Side-chain edits in a minibinder against a Leptospira protein

The target was the gluconate 2-dehydrogenase subunit 3-like protein from Leptospira.

Target sequence: MLSISRKSFLALLLFCAGIKSKIRYFYFSDSETKTVAAFSEVVLPITEPGMPNLEEANVMRRLDEELYFVSEEIQEDFHSAVMVLEYLPIFYGHFSFFSNLSREKREELLSLWSETDSDIVRAVVGNLKLLVCLVYYGHKSTWEQISYPGPFGNPPEKWSEARIHYQNLVNGKEI

Starting binder sequence: SSETITVEIENRGRRYTVTFEPSEEDPSYFRLRIENERGESGSLLLPIEFRRSISRTGLKFFISRFDRHGFFEKKIR

Folding the sequences together gives this model.
Amino acid sequence: MLSISRKSFLALLLFCAGIKSKIRYFYFSDSETKTVAAFSEVVLPITEPGMPNLEEANVMRRLDEELYFVSEEIQEDFHSAVMVLEYLPIFYGHFSFFSNLSREKREELLSLWSETDSDIVRAVVGNLKLLVCLVYYGHKSTWEQISYPGPFGNPPEKWSEARIHYQNLVNGKEI
Amino acid sequence: SSETITVEIENRGRRYTVTFEPSEEDPSYFRLRIENERGESGSLLLPIEFRRSISRTGLKFFISRFDRHGFFEKKIR
């Protein structure tokens, strides 16, 4: 039988509270966050002069928000796509998951997959790249470097109810 | 060689018209346009290599963004 002192129990509760405060995403699991960040680092031009990195463009948070509000069908499809991406290197002679590969190996695989005849690989990689690019190039810090003058029309001045709700979740104000 | 292609997509019980339009200004790009039943539209200027890669799931994701945000025009490099 496990015996826990009062001090040890309190430390466990505080540790769990700290773990909860470090859970930053509501759609992505921790494993998926690692996979998608590893993918984003190599498909986005974050090493080019003048281009923002993932943190500067807030890519992971904004991806999580976008996928939080889509239908369950779309959510399930992207969970599956992320899982396929993570395991895919094993079918290409690697003994490691995508998120555990060096940057150089991840770049090599993505270059190989860009020329693939496989419909499955093309759909997984292509749609994940579209998702990541849509979010990244939607951040104003990228617009000057791609000669994009900004949105057409009259963008809303106020955050939508959905965006406010998500921000409240991030800040711990809602469940 | 490049032609406008139109696809009808259903998302959450609503119908959308999606068009893949060549860019006259830059042939390395195409425009992905989405129009709802009310005639409201949004578009995304994409590098041509994306044209073969977009699935129905990708289109539905894009439609869902349009519905949530109301409109957008974007460019991806």

Every structure and outcome below reflects how a prediction model saw the interface, and none was measured in a laboratory.

1. The first mutant had leucine in place of Arg68, on the binder's second helix. The arginine had formed a salt bridge with target Glu66 and rested against both that residue and target Phe69. The edit was predicted to be harmful, and the starting design remained the parent sequence. The mutant could not be placed on the target with confidence, so its contacts were unknown. Leucine carries no charge, which made the loss of the salt bridge a plausible cause.

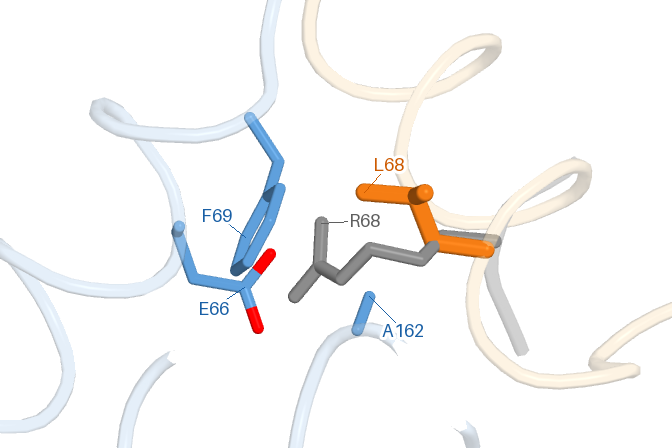
Leucine in place of binder Arg68, overlaid on the parent's pose, with the old side chain gray, the new one orange and target Glu66, Phe69 and Ala162 blue. The close-ups each come from a single predicted structure, whose polar contacts are dashed; the discussion ignores those that don't recur across predictions.

2. This mutant combined glutamate in place of Ser64, on the second helix, with leucine in place of Lys74, on the fifth strand. The serine had touched target Val70, while the lysine had only grazed target Gly138 and Tyr148. The pair outperformed the parent sequence by a wide margin in silico, and both edits were carried forward. Glu64 hydrogen-bonded to the backbone and side chain of target Ser71 and lay against target Ile74, and Leu74 settled on target Gly138. Binder Phe61 also reached target Ile74, although binder Arg12 lost its hydrogen bond to target Phe69 and binder Arg68 its packing against target Glu66. Longer polar reach and a better nonpolar fit may both have helped, but neither edit was tested alone.

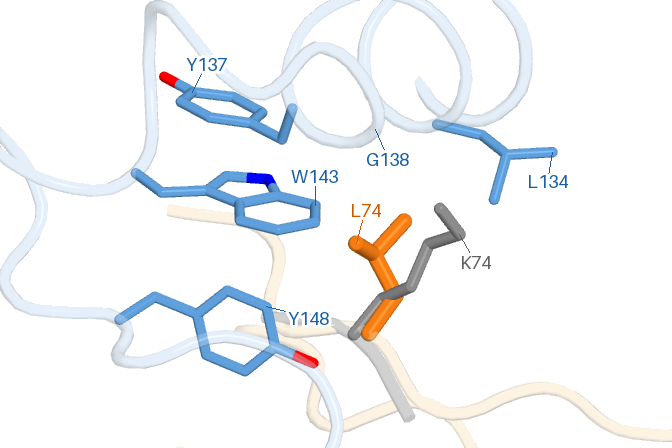
Leucine in place of binder Lys74, with target Leu134, Tyr137, Gly138, Trp143 and Tyr148.

3. Asparagine was put in place of Arg68, which in the new parent paired with target Glu66 and touched target Phe69 and Ala162. The mutant underperformed in silico and was set aside. Asn68 hydrogen-bonded to the backbone of target Phe69 and, through its own backbone, to target Ser160. These neutral bonds apparently could not replace a long, positive side chain beside target Glu66, in agreement with the leucine result.

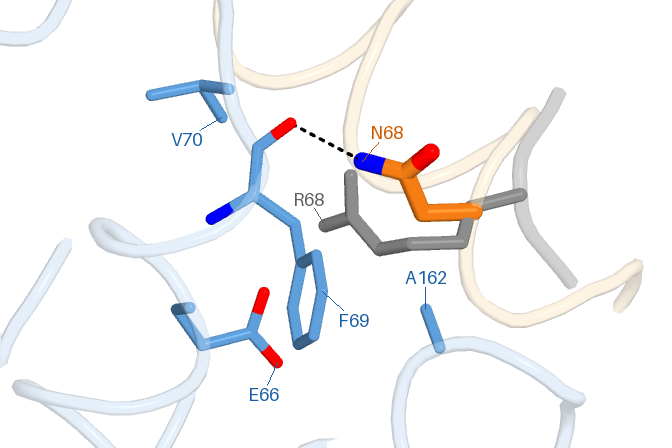
Asparagine in place of binder Arg68, with target Glu66, Phe69, Val70 and Ala162.

4. Alanine in place of Ile54 came together with leucine in place of Phe61. The isoleucine, in the loop before the second helix, had touched target Leu130. The phenylalanine, on that helix, had nestled among target Glu66, Leu67, Val70, Ile74, Phe78, Leu131 and Leu134. The combination was predicted to be harmful and was not kept. Ala54 made no lasting contact, and Leu61 reached only target Phe78 and Leu131. The smaller side chains probably left a largely hydrophobic surface underfilled, though their shares of the cost could not be separated.

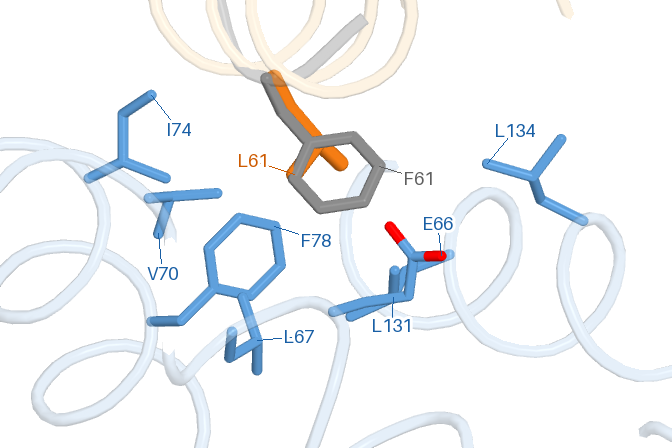
Leucine in place of binder Phe61, among target Leu67, Val70, Ile74, Phe78, Leu131 and Leu134.

5. The next edit was proline in place of Arg65, a second-helix residue that had lain against target Glu66 and Leu134 and formed a salt bridge with the glutamate. The mutant underperformed badly in silico, leaving the parent sequence unchanged. No reliable arrangement of the complex emerged. Proline lacks the backbone amide hydrogen that a helix uses for bonding, so it probably distorted the helix bearing much of the interface.

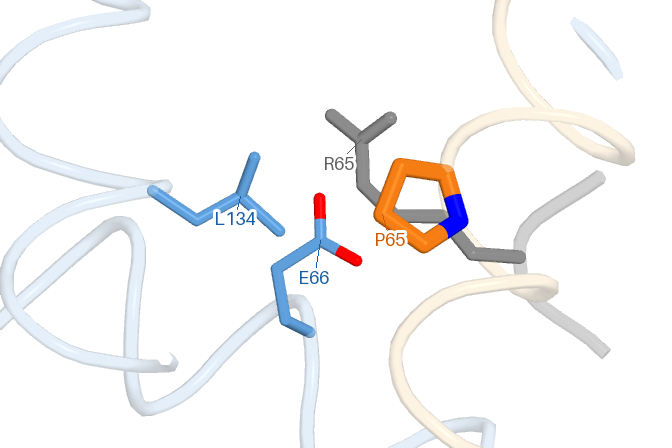
Proline in place of binder Arg65, with target Glu66 and Leu134.

6. This mutant carried asparagine in place of Ser55 and phenylalanine in place of Glu64. The loop serine had hydrogen-bonded to target Asn127, and the helical glutamate had bonded to target Ser71 and touched target Ile74. Together the edits were predicted to be very harmful, and both were dropped. Asn55 still bonded to target Asn127, but Phe64 merely leaned on target Val70. Binder Phe61 lost target Ile74, while binder Arg68 left target Ala162 and gained a salt bridge with target Glu65. A phenyl ring cannot supply the bonds to target Ser71, which may explain the decline, although the loop edit could also have contributed.

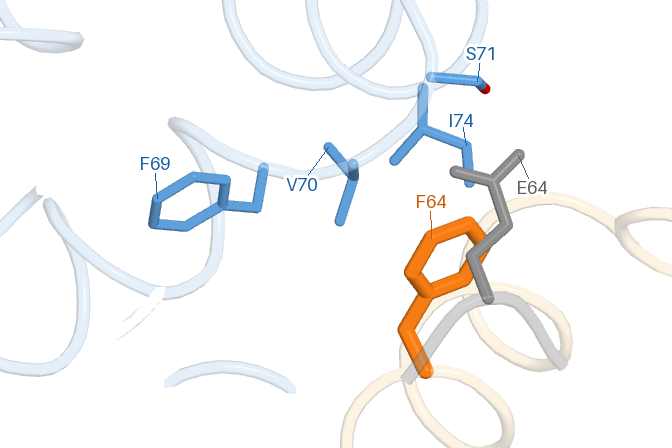
Phenylalanine in place of binder Glu64, with target Phe69, Val70, Ser71 and Ile74.

7. Glutamine was tried in place of Ser55, the loop's hydrogen-bonding partner for target Asn127. This mutant greatly underperformed the parent sequence in silico and was discarded. Gln55 found no steady partner, and its neighbours lost contacts too: binder Ser53 came off target Gly126, and binder Thr57 no longer bonded to or touched target Asp77. Glutamine is polar like serine, but it seemed too long to let this loop sit close to the target.

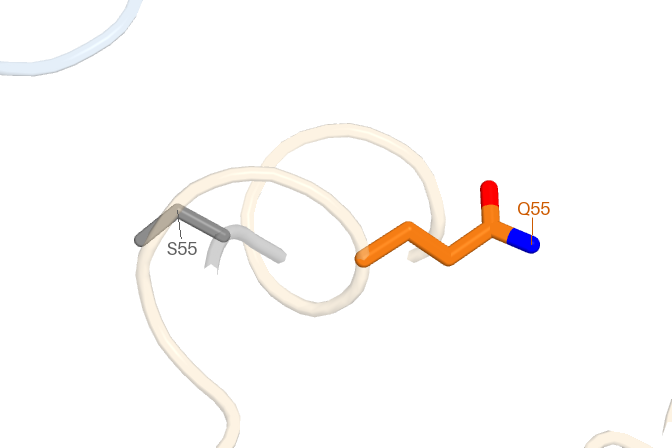
Glutamine in place of binder Ser55, with the parent overlaid on the mutant's pose.

8. Leucine went in place of binder Glu73, on the fifth strand, where the glutamate had touched target Phe152 and made a backbone hydrogen bond to target Tyr148. The edit was predicted to be harmful and was not retained. Leu73 preserved both interactions, so the contacts did not explain the result.

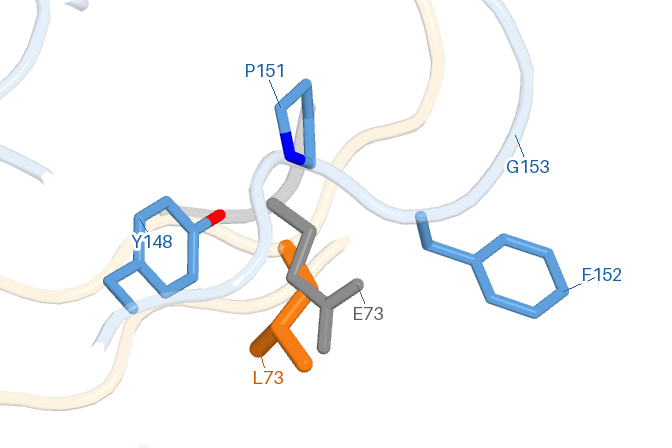
Leucine in place of binder Glu73, with target Tyr148, Pro151, Phe152 and Gly153.

9. Tryptophan in place of Phe61 was paired with methionine in place of Leu74. The phenylalanine had occupied the hydrophobic pocket that includes target Leu67, Val70 and Phe78, and the leucine had covered target Gly138. In silico the mutant underperformed by a large margin, and the parent sequence stood. Trp61 kept much of the pocket but lost target Leu67 and Val70. Met74 touched target Leu134 instead of Gly138, and binder Phe62 lost target Leu130. The larger ring may have suited the pocket's shape poorly, but the methionine could equally have been responsible.

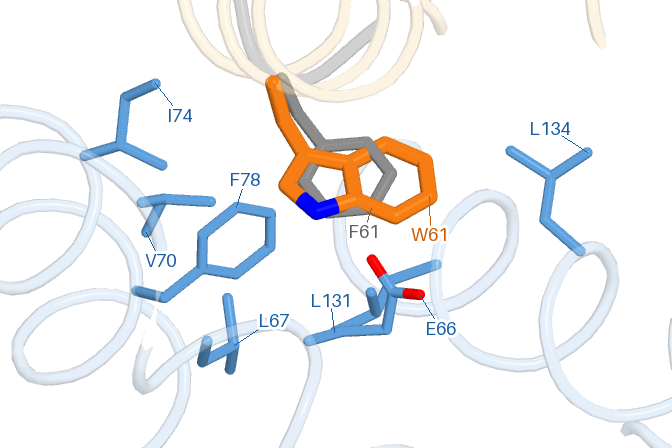
Tryptophan in place of binder Phe61, with the parent overlaid on the mutant's pose near target Leu67, Val70, Ile74, Phe78, Leu131 and Leu134.

10. Here leucine stood in place of both Arg68 and binder Glu73. The arginine had engaged target Glu66, Phe69 and Ala162, and the glutamate target Tyr148 and Phe152. The double edit was predicted to be strongly harmful and was rejected. Leu68 held only target Phe69, Leu73 kept the glutamate's contacts, and the binder shifted on the target. Each edit had been unfavorable alone, and their costs appeared to accumulate.

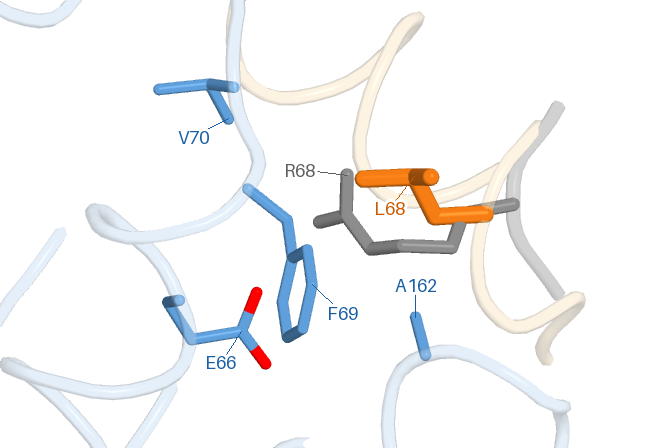
Leucine in place of binder Arg68 in the double mutant, with target Glu66, Phe69, Val70 and Ala162.

11. Phenylalanine was put in place of Lys75, which had lain along target Tyr148 from the fifth strand. The mutant underperformed severely in silico and was not carried forward. Phe75 met target Pro151 instead. Binder Glu73 lost its backbone bond to target Tyr148, binder Leu74 left target Gly138, and binder Ile76 left target Tyr137. In this parent, accommodating the ring seemed to unseat the strand.

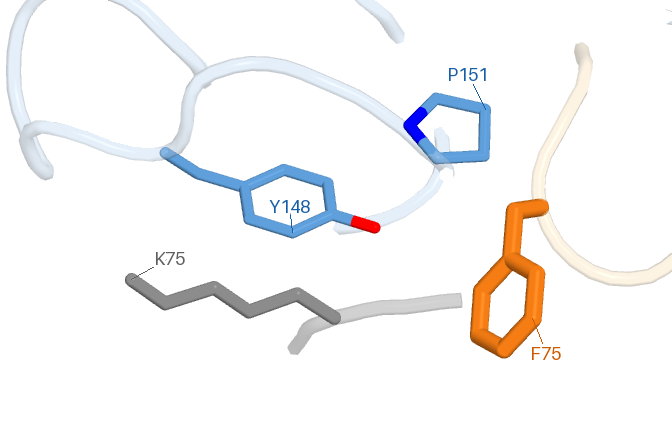
Phenylalanine in place of binder Lys75, with the parent overlaid on the mutant's pose near target Tyr148 and Pro151.

12. The next mutant had methionine in place of Gly58, a second-helix residue that had scarcely reached target Asn127. The edit was predicted to be helpful and joined the parent sequence. Met58 lay against target Asn127, Leu130 and Leu131, and binder Arg52 gained contact with target Arg122. The flexible, nonpolar side chain probably filled space that glycine had left empty, and methionine also favors a helix more than glycine does.

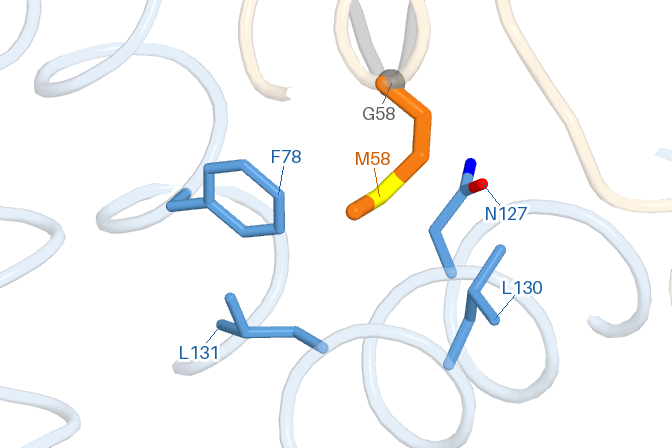
Methionine in place of binder Gly58, with target Phe78, Asn127, Leu130 and Leu131.

13. Phenylalanine in place of Lys75 was tried again, now in the parent containing Met58, where the lysine still touched target Tyr148. This time it was predicted to be harmless, but it brought no gain and was not kept. Phe75 only brushed target Gly138. Binder Phe61 lost target Leu134, and binder Arg77 lost target Tyr137 and Ile146. Met58 may have made the interface more tolerant, though the contacts did not show why these losses cost so little.

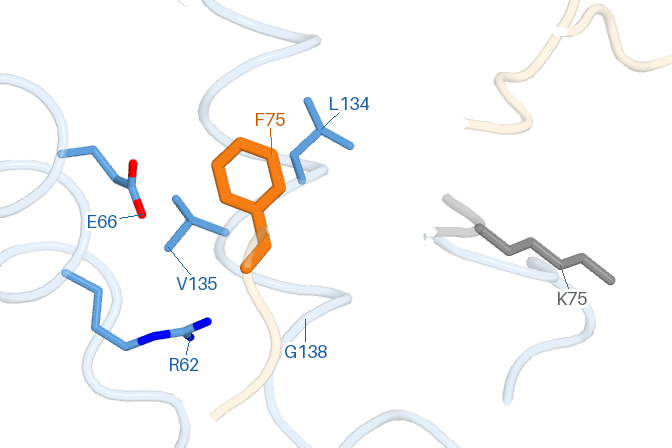
Phenylalanine in place of binder Lys75, with the parent overlaid on the mutant's pose near target Arg62, Glu66, Leu134, Val135 and Gly138.

14. Glutamate went in place of Arg52, on the first helix, where the arginine had touched target Arg122 and brought two positive charges close together. The mutant matched the parent sequence in silico, more or less, and the arginine stayed. Glu52 formed no salt bridge or other stable contact with the target. Relief from repulsion may have offset the lost packing, or the position may simply have mattered little.

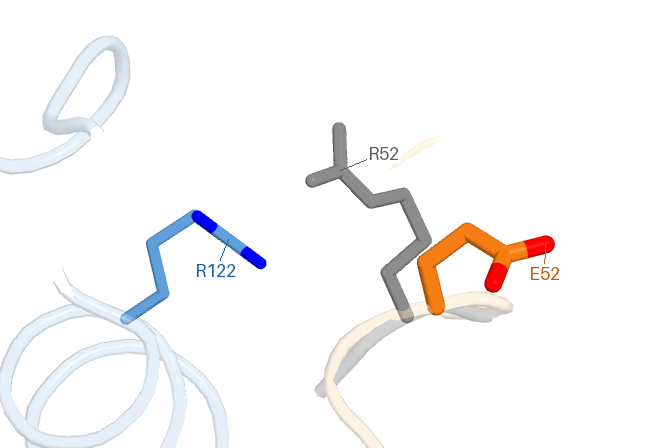
Glutamate in place of binder Arg52, with target Arg122.

15. Isoleucine was put in place of Arg65, which still formed a salt bridge with target Glu66 and lay against it and target Leu134. The mutant outperformed in silico and became the parent sequence. Ile65 kept both packing contacts without the charge. Binder Met58 moved from target Leu131 to Phe78, and binder Arg12 touched target Ser71. Binder Glu64 gained target Val70 but lost its bond to the side chain of target Ser71. Nonpolar packing thus seemed to matter more here than the salt bridge, which suggested that proline's earlier cost had come from the backbone.

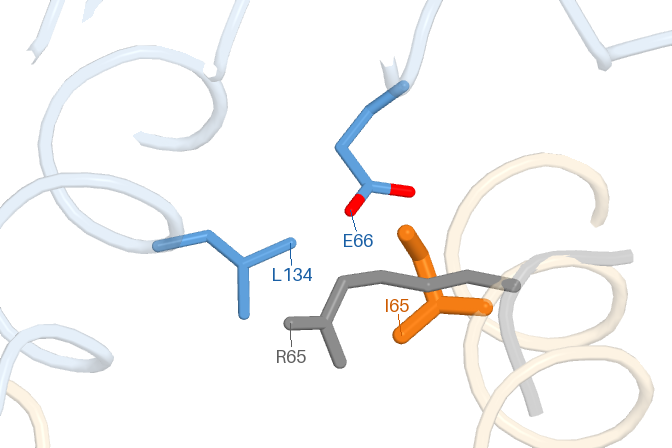
Isoleucine in place of binder Arg65, with target Glu66 and Leu134.

16. Phenylalanine was tried in place of binder Glu73, which touched target Phe152 and bonded through its backbone to target Tyr148. The edit was predicted to be harmless, with no advantage, so the parent sequence was retained. Phe73 kept the backbone bond and lay against target Tyr148 instead of Phe152. Binder Phe62 gained target Leu130 as binder Leu46 lost it, while binder Lys75 gained target Ile146 and binder Leu74 lost target Tyr137. The gains and losses may have roughly cancelled.

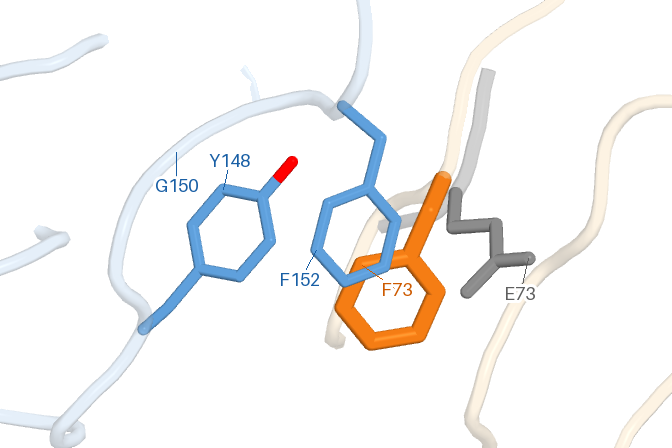
Phenylalanine in place of binder Glu73, with target Tyr148, Gly150 and Phe152.

The best design overall was mutant 15, with methionine in place of Gly58, glutamate in place of Ser64, isoleucine in place of Arg65 and leucine in place of Lys74. It far outperformed the starting design in silico, and its interface was predicted with confidence.

Final binder sequence: SSETITVEIENRGRRYTVTFEPSEEDPSYFRLRIENERGESGSLLLPIEFRRSISRTMLKFFIEIFDRHGFFELKIR

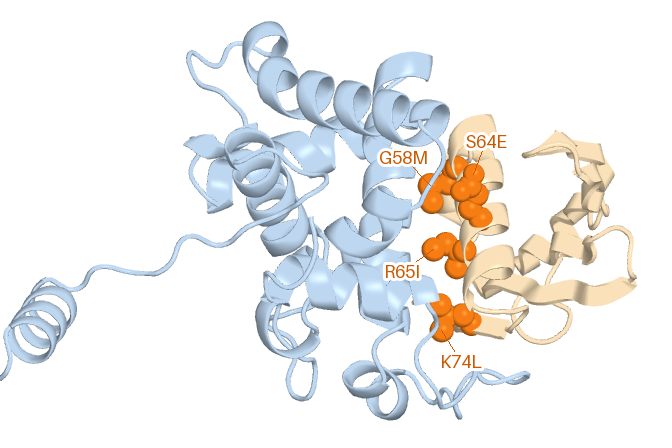
The whole final complex, with the target pale blue, the binder pale orange and the side chains that differ from the start as orange spheres.

The predictions favored a binder whose second helix presented nonpolar side chains to the target's hydrophobic surface around Phe78, Leu130, Leu131 and Leu134. Binder Phe61 sat at the center, flanked by Met58 and Ile65. Around this core they favored polar residues of suitable reach: a small serine at binder position 55 for target Asn127, a long, positive arginine at 68 for target Glu66, and probably glutamate at 64 for target Ser71. The binder's fifth strand added a second patch, with a backbone bond from position 73 to target Tyr148 and nonpolar Leu74 and Ile76 against target Tyr137. The benefit of Glu64 and Leu74 was seen only jointly.

On the binder, the predictions disfavored proline at 65, shorter neutral residues at 68, glutamine at 55 and leucine at 73. Mutants with a smaller or larger residue at 61, or phenylalanine at 64, also fared worse, though each carried a second edit. Reversing the charge at 52 or placing phenylalanine at 73 offered no predicted gain, and phenylalanine at 75 ranged from harmless to very harmful depending on the parent sequence.